Designing a nanobody against very short patch repair endonuclease

The target is bacterial very short patch repair endonuclease: MDVHDKKTRSFNMSQIKSSGTKPEKTVRSLCHKLGLRFRLNRTIHGTKPDLVLVSRKLAVFVHGCFWHSHNCKFGNVYPKTNAIFWAEKRQRTLERDFQNIKNLEENSWSALVIWECDLKDLDKTQKIILDKISTLF

The starting binder is a nanobody, numbered sequentially along its chain: QVQLQESGGGLVQAGGSLRLSCAASGSISSARQVGWYRQAPGKQREFVAISAGDIAASAGSVKGRFTISRDNAKNTVYLQMNSLEPEDTAVYYCNVIIRGQIYWGQGTQVTVSA

Predicted structure:
Amino acid sequence: MDVHDKKTRSFNMSQIKSSGTKPEKTVRSLCHKLGLRFRLNRTIHGTKPDLVLVSRKLAVFVHGCFWHSHNCKFGNVYPKTNAIFWAEKRQRTLERDFQNIKNLEENSWSALVIWECDLKDLDKTQKIILDKISTLF
Amino acid sequence: QVQLQESGGGLVQAGGSLRLSCAASGSISSARQVGWYRQAPGKQREFVAISAGDIAASAGSVKGRFTISRDNAKNTVYLQMNSLEPEDTAVYYCNVIIRGQIYWGQGTQVTVSA
């Protein structure tokens, strides 16, 4: 499903603005700058990626470091208030993350996780995206 | 890859105590979170106890009776279970979270008879 006309692409960018967060918008802008065609709001084998490169069977997830327990200073935070609630919710998120990647790979899809803390360096993030794509084809 | 193996389960009379051990095949000193869960037949797995950072807490149903601890030198997580009740009968699982990866043990059966 390719969106080539300017009106449709402009509309899609408008919908991204109304539904996205700053990290997700940053990744979308990088993909657009790189000339990559992507889709939003797709369910792929039970997963809900932040964007998909359909022609490459690549699901892209933009993960908040706290919620997804990234091994960085933002993910290594343990709130004392409601500690059990946060620990349980973050643990269920990790289990879902693992299952999502497994579902995708078992169905010949690839997953790319982009961490919010890495988005501070857009050149590095662009390289991560390009490197991943090069391993696919 | 960290493998976890629980032990110390078994049959105990109500009011008794058990100490469960969860041995890890590798270092857990960097584990940011360790926990114990249980699953009774026909029920969903439920939270029992957690240790994360300098916080240790247990579920309301076992508050005051169960205590989680760990010994990083032995790469082992413990659950001290006191004042056991028949409703505590379940398979008990440990887990650890290391560098954003969650590892689960195989489980150990605890059976509390009236």

All structures here, and all verdicts on whether a mutation helps, harms or preserves binding, are computed rather than measured.

1. The binder's Ile55, in CDR2, rests against the target's Lys80 and Ala83. With asparagine in place of Ile55, where does predicted binding land relative to the starting design? Result: on par. Asn55 keeps the contact with Lys80 and loses the one with Ala83, which suggests that a hydrophobic side chain is not essential here. The mutation is not kept.

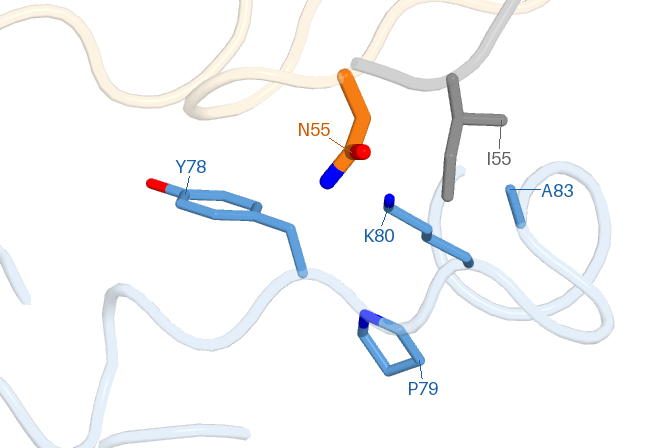
Asparagine (orange) in place of the binder's Ile55 (gray), with the target's Tyr78, Pro79, Lys80 and Ala83 in blue. These views use one predicted model apiece and draw its polar contacts as dashes; some don't hold up in repeat predictions, and the text doesn't count them.

2. The binder's Asn95, in CDR3, forms a hydrogen bond with the target's Gln91. Is binding predicted to be weaker or stronger with arginine in place of Asn95? Result: much weaker. The variant cannot be placed on the target with confidence. A long, charged side chain probably fits poorly where a compact amide meets the amide of Gln91. Asn95 stays.

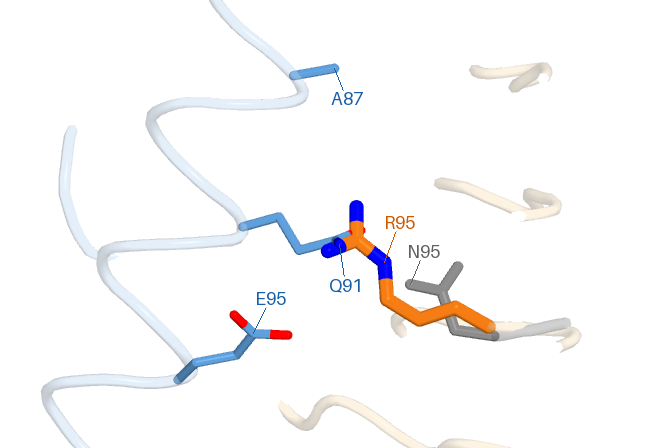
Arginine in place of Asn95, laid onto the earlier design's pose, with the target's Ala87, Gln91 and Glu95.

3. The binder's Gln33, in CDR1, also hydrogen-bonds to the target's Gln91. What is the expected net effect of serine in place of Gln33? Result: a large loss in binding. No reliable bound arrangement emerges. Serine is polar too, but it may be too short to reach the target or fill the space that glutamine occupies. Gln33 stays.

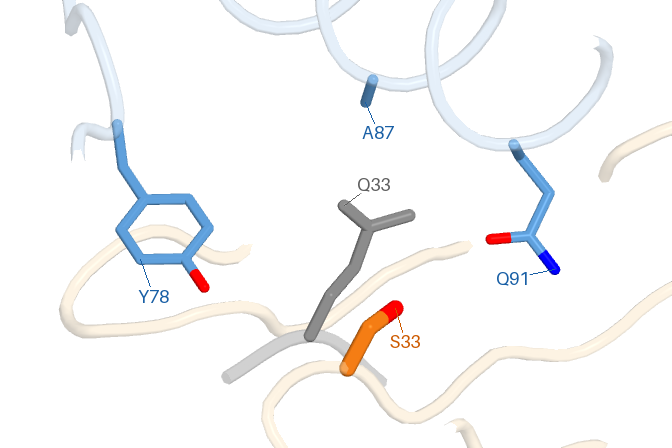
Serine in place of Gln33, with the target's Tyr78, Ala87 and Gln91.

4. The binder's Ser58, in CDR2, only grazes the target's Ile84. True or false: asparagine in place of Ser58 changes predicted binding very little. Result: true. Asn58 makes equally faint contact, so this position probably lies too near the edge for an exchange of small polar residues to matter. The starting design remains the best design so far.

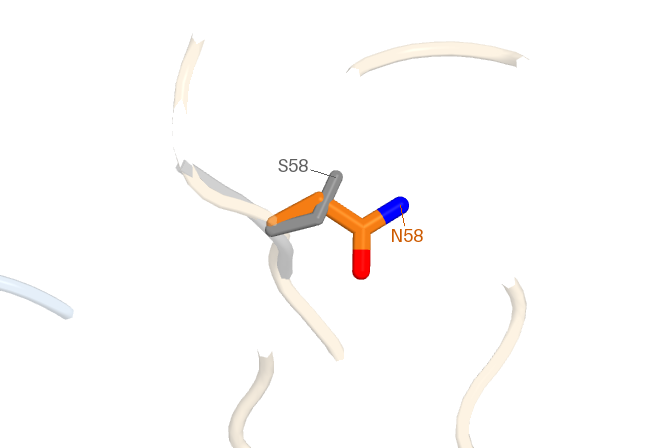
Asparagine in place of Ser58, with no target residue close enough to be drawn.

5. The binder's Ile102, in CDR3, lies against the target's Gln91 and Glu95. Where does a variant with threonine in place of Ile102 land relative to the best design so far? Result: below it in predicted binding. Its position on the target is uncertain. Threonine is branched like isoleucine but smaller and more polar, so it may cover this face of the target's helix less well. Ile102 is retained.

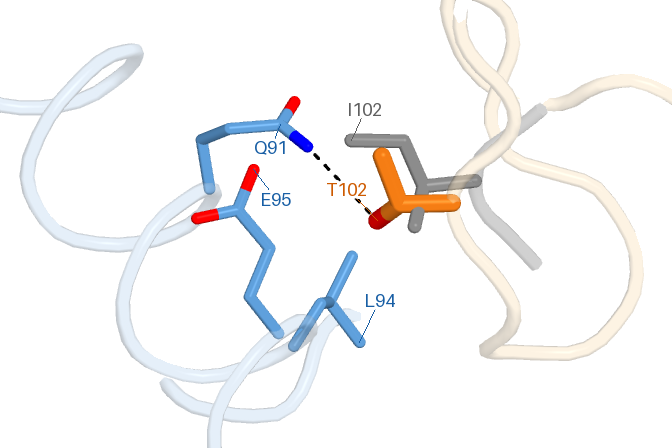
Threonine in place of Ile102, with the target's Gln91, Leu94 and Glu95.

6. The binder's Arg99, in CDR3, leans on the target's Asn71. Is modelled binding weaker or stronger with lysine in place of Arg99? Result: neither. Lys99 keeps the positive charge but hardly reaches Asn71, suggesting that this contact contributes little. The mutation is set aside.

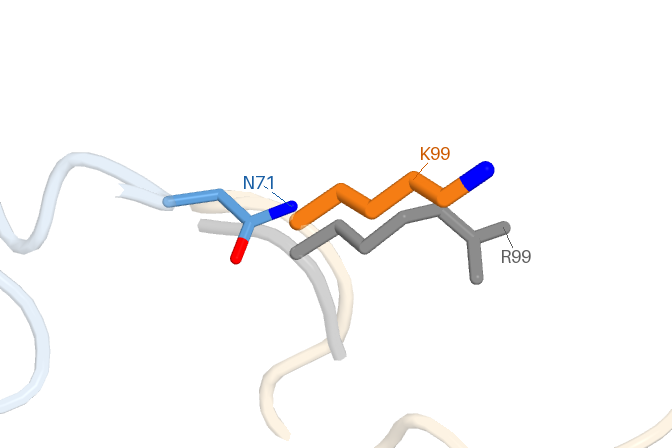
Lysine in place of Arg99, with the target's Asn71.

7. This step puts isoleucine in place of the binder's Arg99, removing the charge beside the target's Asn71. What is the net effect on computed binding? Result: essentially none. Ile99 only brushes Asn71. Elsewhere, the binder's Arg32 gains a hydrogen bond to the backbone of the target's Gly75, and the binder's Ile102 trades contact with the target's Gln91 for Leu94. The binder's Trp104 loses its hydrogen bond to the target's Glu95. Charge at position 99 appears dispensable, but with nothing gained, Arg99 stays.

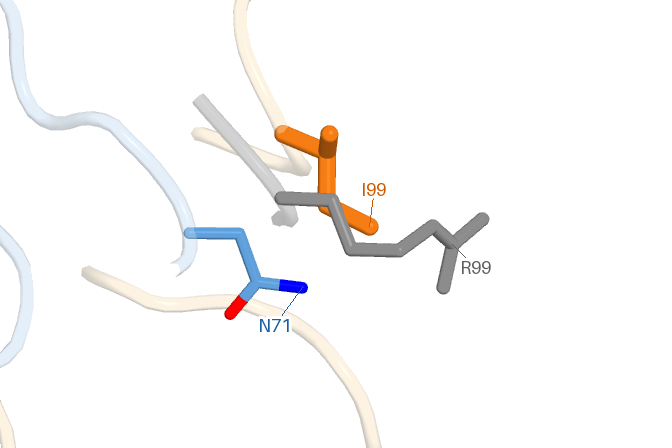
Isoleucine in place of Arg99, with the target's Asn71.

8. The binder's Val34, in CDR1, makes no lasting contact with the target. True or false: leucine in place of Val34 changes binding very little. Result: false; predicted binding improves. Leu34 has no consistent target contact either, but its neighbor Gln33 now presses against the target's Ala87 and hydrogen-bonds to that residue's backbone. The effect seems indirect, perhaps because the larger side chain adjusts how CDR1 sits on the nanobody's core. Leu34 is carried forward in the best design so far.

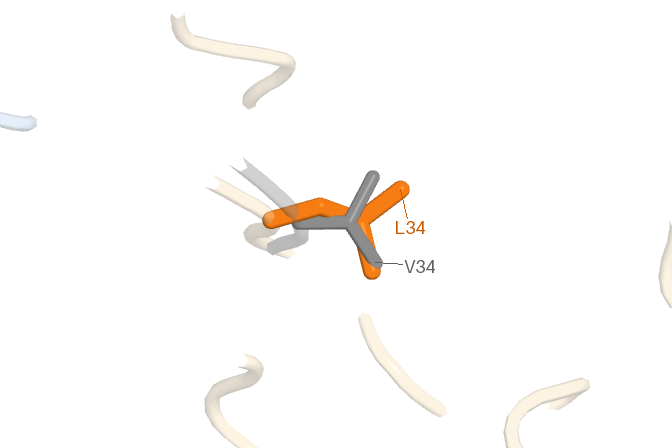
Leucine in place of Val34, with no target residue close enough to be drawn.

9. In this design the binder's Arg32, in CDR1, lies against the target's Tyr78. Where does predicted binding land with asparagine in place of Arg32? Result: far below the best design so far. There is no trustworthy placement from which to read new contacts. Asparagine lacks arginine's reach and its flat, charged tip, both of which could matter beside an aromatic ring. Arg32 stays.

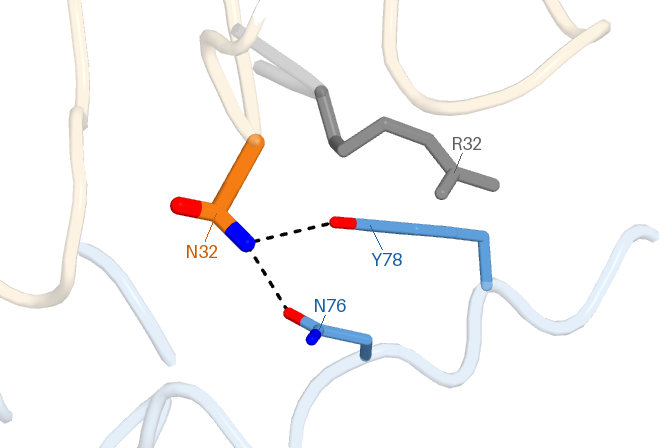
Asparagine in place of Arg32, with the target's Asn76 and Tyr78.

10. Tyrosine in place of the binder's Arg32 brings an aromatic ring to the same contact with the target's Tyr78. Is binding expected to be weaker or stronger? Result: weaker. Tyr32 still meets Tyr78, so that contact alone does not explain the loss. Since tyrosine costs less than asparagine, bulk may help, while arginine's charge or flexible hydrogen bonding may add something further. Arg32 is again retained.

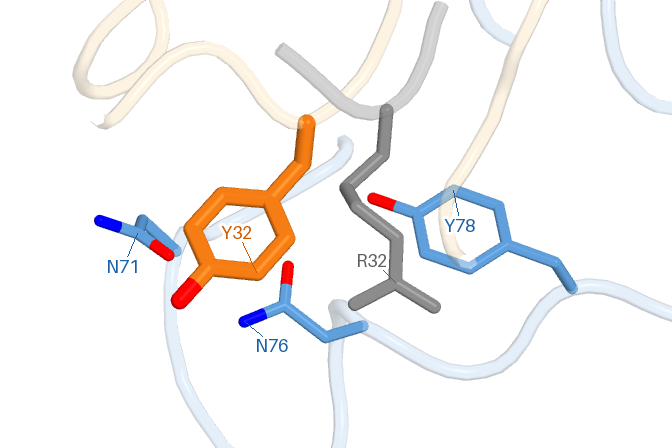
Tyrosine in place of Arg32, with the target's Asn71, Asn76 and Tyr78.

11. The binder's Gln33 currently touches the target's Ala87 and hydrogen-bonds to its backbone. What is the predicted net effect of methionine in place of Gln33? Result: no real change in binding. Met33 gives up the hydrogen bond but nestles among the target's Tyr78, Trp86, Ala87 and Arg90. The binder's Ala52 and Ile102 also gain contacts with the target's Trp86 and Leu94, respectively. Broader packing plausibly offsets the lost bond. Taken with serine in step 3, this suggests that length matters more than polarity here. Gln33 stays.

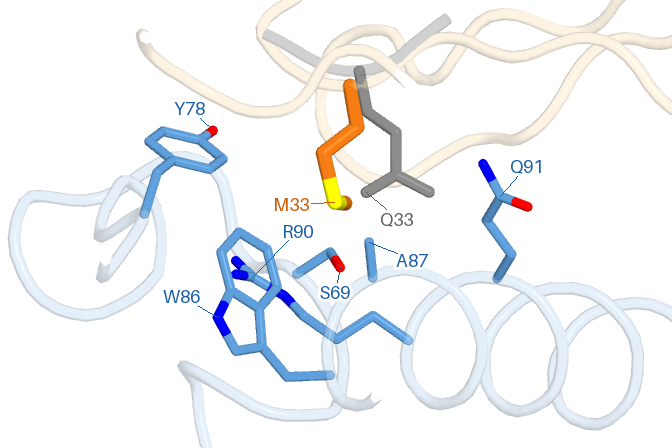
Methionine in place of Gln33, with the target's Ser69, Tyr78, Trp86, Ala87, Arg90 and Gln91.

12. The binder's Arg99 still rests on the target's Asn71. True or false: leucine in place of Arg99 changes modelled binding very little. Result: true. Leu99 preserves the contact, yet fares much like lysine and isoleucine, which nearly lose it. The position appears tolerant of both charged and hydrophobic side chains. The mutation is not adopted.

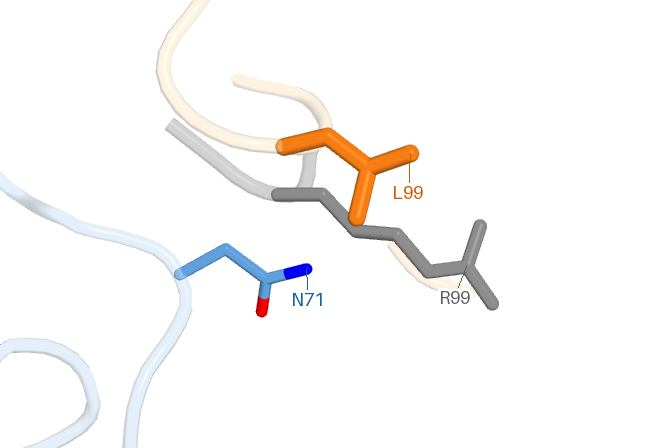
Leucine in place of Arg99, with the target's Asn71.

13. The binder's Ile102 sits against the target's Gln91 and Glu95. Where does a variant with phenylalanine in place of Ile102 land relative to the best design so far? Result: far below it in computed binding. The modelling settles on no dependable complex. The rigid ring may be too bulky to lie against the helix. With threonine also unfavorable, this site seems to prefer a medium-sized aliphatic residue. Ile102 stays.

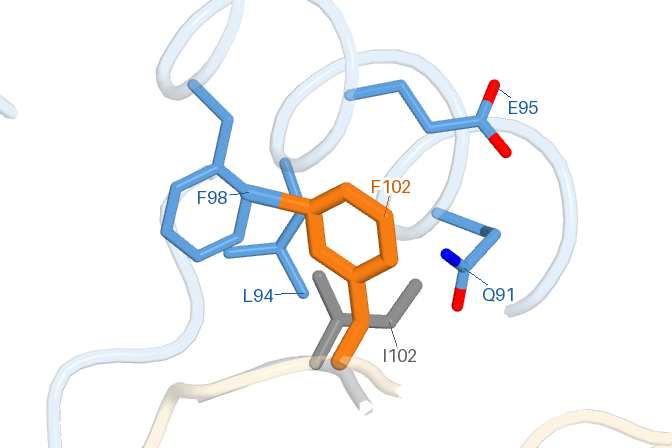
Phenylalanine in place of Ile102, with the target's Gln91, Leu94, Glu95 and Phe98.

14. The binder's Gly100, in CDR3, makes only glancing contact with the target's Ser69 and Leu94. Is predicted binding weaker or stronger with leucine in place of Gly100? Result: stronger. Leu100 fits against the target's Ser69, Leu94 and Trp115, probably burying hydrophobic surface that glycine leaves uncovered. Contacts shift in CDR1 too. The binder's Arg32 leaves the target's Tyr78 for Ser69 and forms hydrogen bonds to Asn76 and the Gly75 backbone, while the binder's Gln33 loses both interactions with the target's Ala87. Leu100 joins Leu34 in the best design so far.

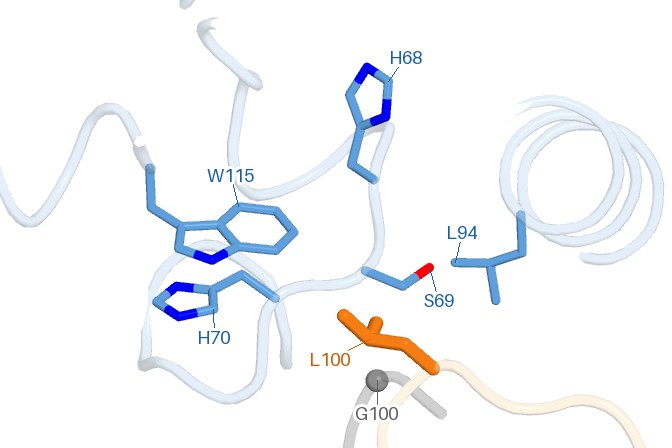
Leucine in place of Gly100, with the target's His68, Ser69, His70, Leu94 and Trp115.

15. The binder's Gln101, in CDR3, just skims the target's Phe98. What is the expected net effect of arginine in place of Gln101? Result: a net gain in binding. Arg101 lies against Phe98, and the binder's Ile102 picks up contact with the target's Gln91. Arginine's long chain and positive tip suit an aromatic partner, so closer packing or a cation–pi attraction may explain the gain. Arg101 is carried forward with Leu34 and Leu100.

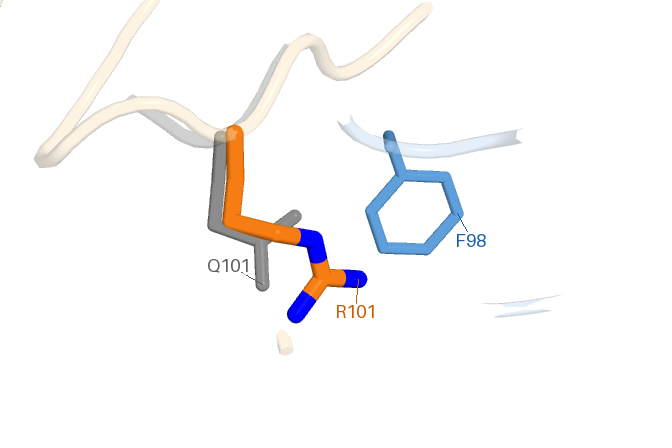
Arginine in place of Gln101, with the target's Phe98.

16. The binder's Leu100 contacts the target's Ser69, Leu94 and Trp115. True or false: serine in place of Leu100 changes binding very little. Result: false; predicted binding deteriorates sharply. Ser100 hydrogen-bonds to the backbone of Ser69, and the backbone of the binder's Arg32 gains a hydrogen bond to the target's Tyr78. However, position 100 no longer covers Leu94 and Trp115, and the new bonds apparently cannot replace that hydrophobic packing. Leu100 stays.

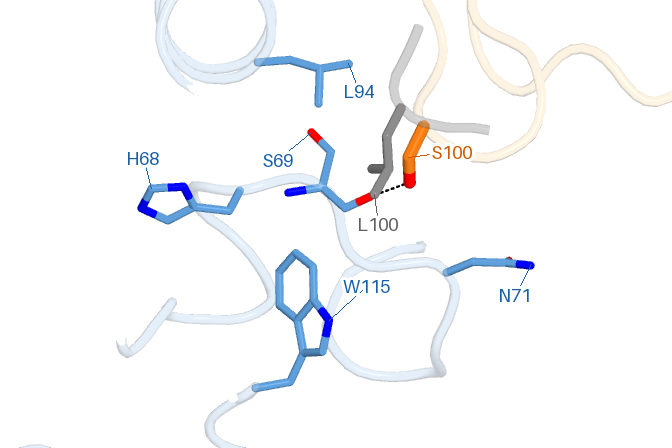
Serine in place of Leu100, with the target's His68, Ser69, Asn71, Leu94 and Trp115.

17. The binder's Gly53, in CDR2, scarcely meets the target's Tyr78. Where does predicted binding land with alanine in place of Gly53? Result: on par with the best design so far. Ala53 now rests against Tyr78. The binder's Phe47 gains contact with the target's Ala87, while the binder's Ile97 loses contact with the target's Gln91. These small changes may cancel or simply count for little. Gly53 is retained.

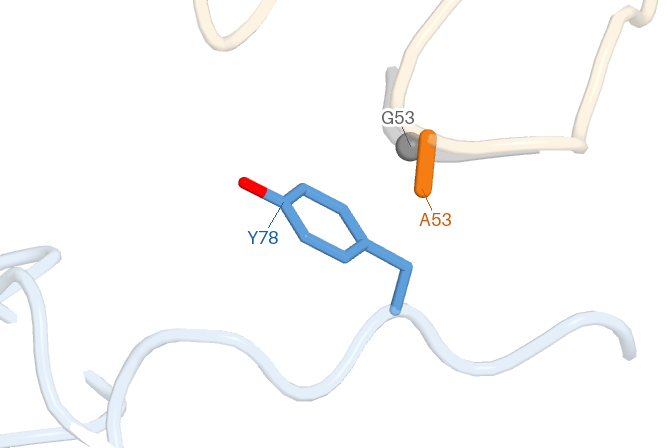
Alanine in place of Gly53, with the target's Tyr78.

The best design overall comes from step 15, with leucine in place of Val34, leucine in place of Gly100 and arginine in place of Gln101. It is predicted to bind far better than the starting design, although confidence in its modelled interface is moderate.

Its sequence is: QVQLQESGGGLVQAGGSLRLSCAASGSISSARQLGWYRQAPGKQREFVAISAGDIAASAGSVKGRFTISRDNAKNTVYLQMNSLEPEDTAVYYCNVIIRLRIYWGQGTQVTVSA

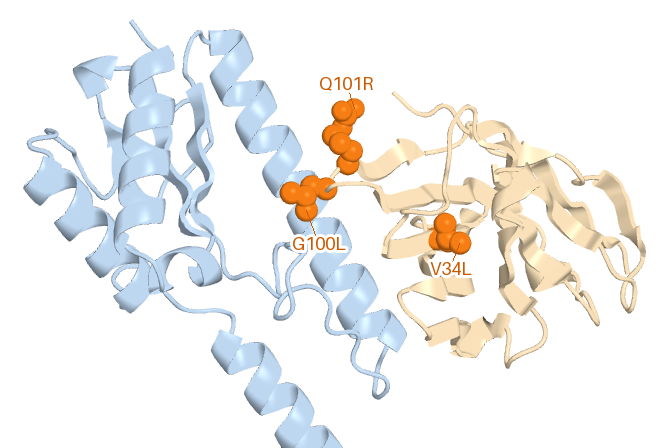
The whole final complex, with the target in pale blue, the binder in pale orange and the side chains that differ from the start as orange spheres.

What does this target want from a binder? The predictions favor a polar center surrounded by packing along the target's helix. The target's Gln91 takes hydrogen bonds from the binder's Gln33, Tyr37 and Asn95. The compact amide is favored at binder position 95, while position 33 seems to need the reach of glutamine or methionine. To one side, the binder's Phe47, Ile50 and Ala57 cover the target's Ile84, Ala87 and Glu88, though no step tests their importance.

On the other side, the predictions favor a CDR3 with leucine at 100 against the target's Leu94 and Trp115, arginine at 101 against the target's Phe98, and isoleucine at 102 along the helix. In CDR1 they favor arginine at 32, which reaches the target's loop at Ser69, Gly75 and Asn76 despite lying near the like charge of the target's Arg90. Leucine at 34 appears to help indirectly.

Binder positions 53, 55, 58 and 99 accept the mutations tried with little predicted effect. The choices the predictions discourage are short side chains at 32 or 33, tyrosine at 32, arginine at 95, a smaller polar or bulky aromatic residue at 102, and trading the hydrophobic packing at 100 for a hydrogen bond.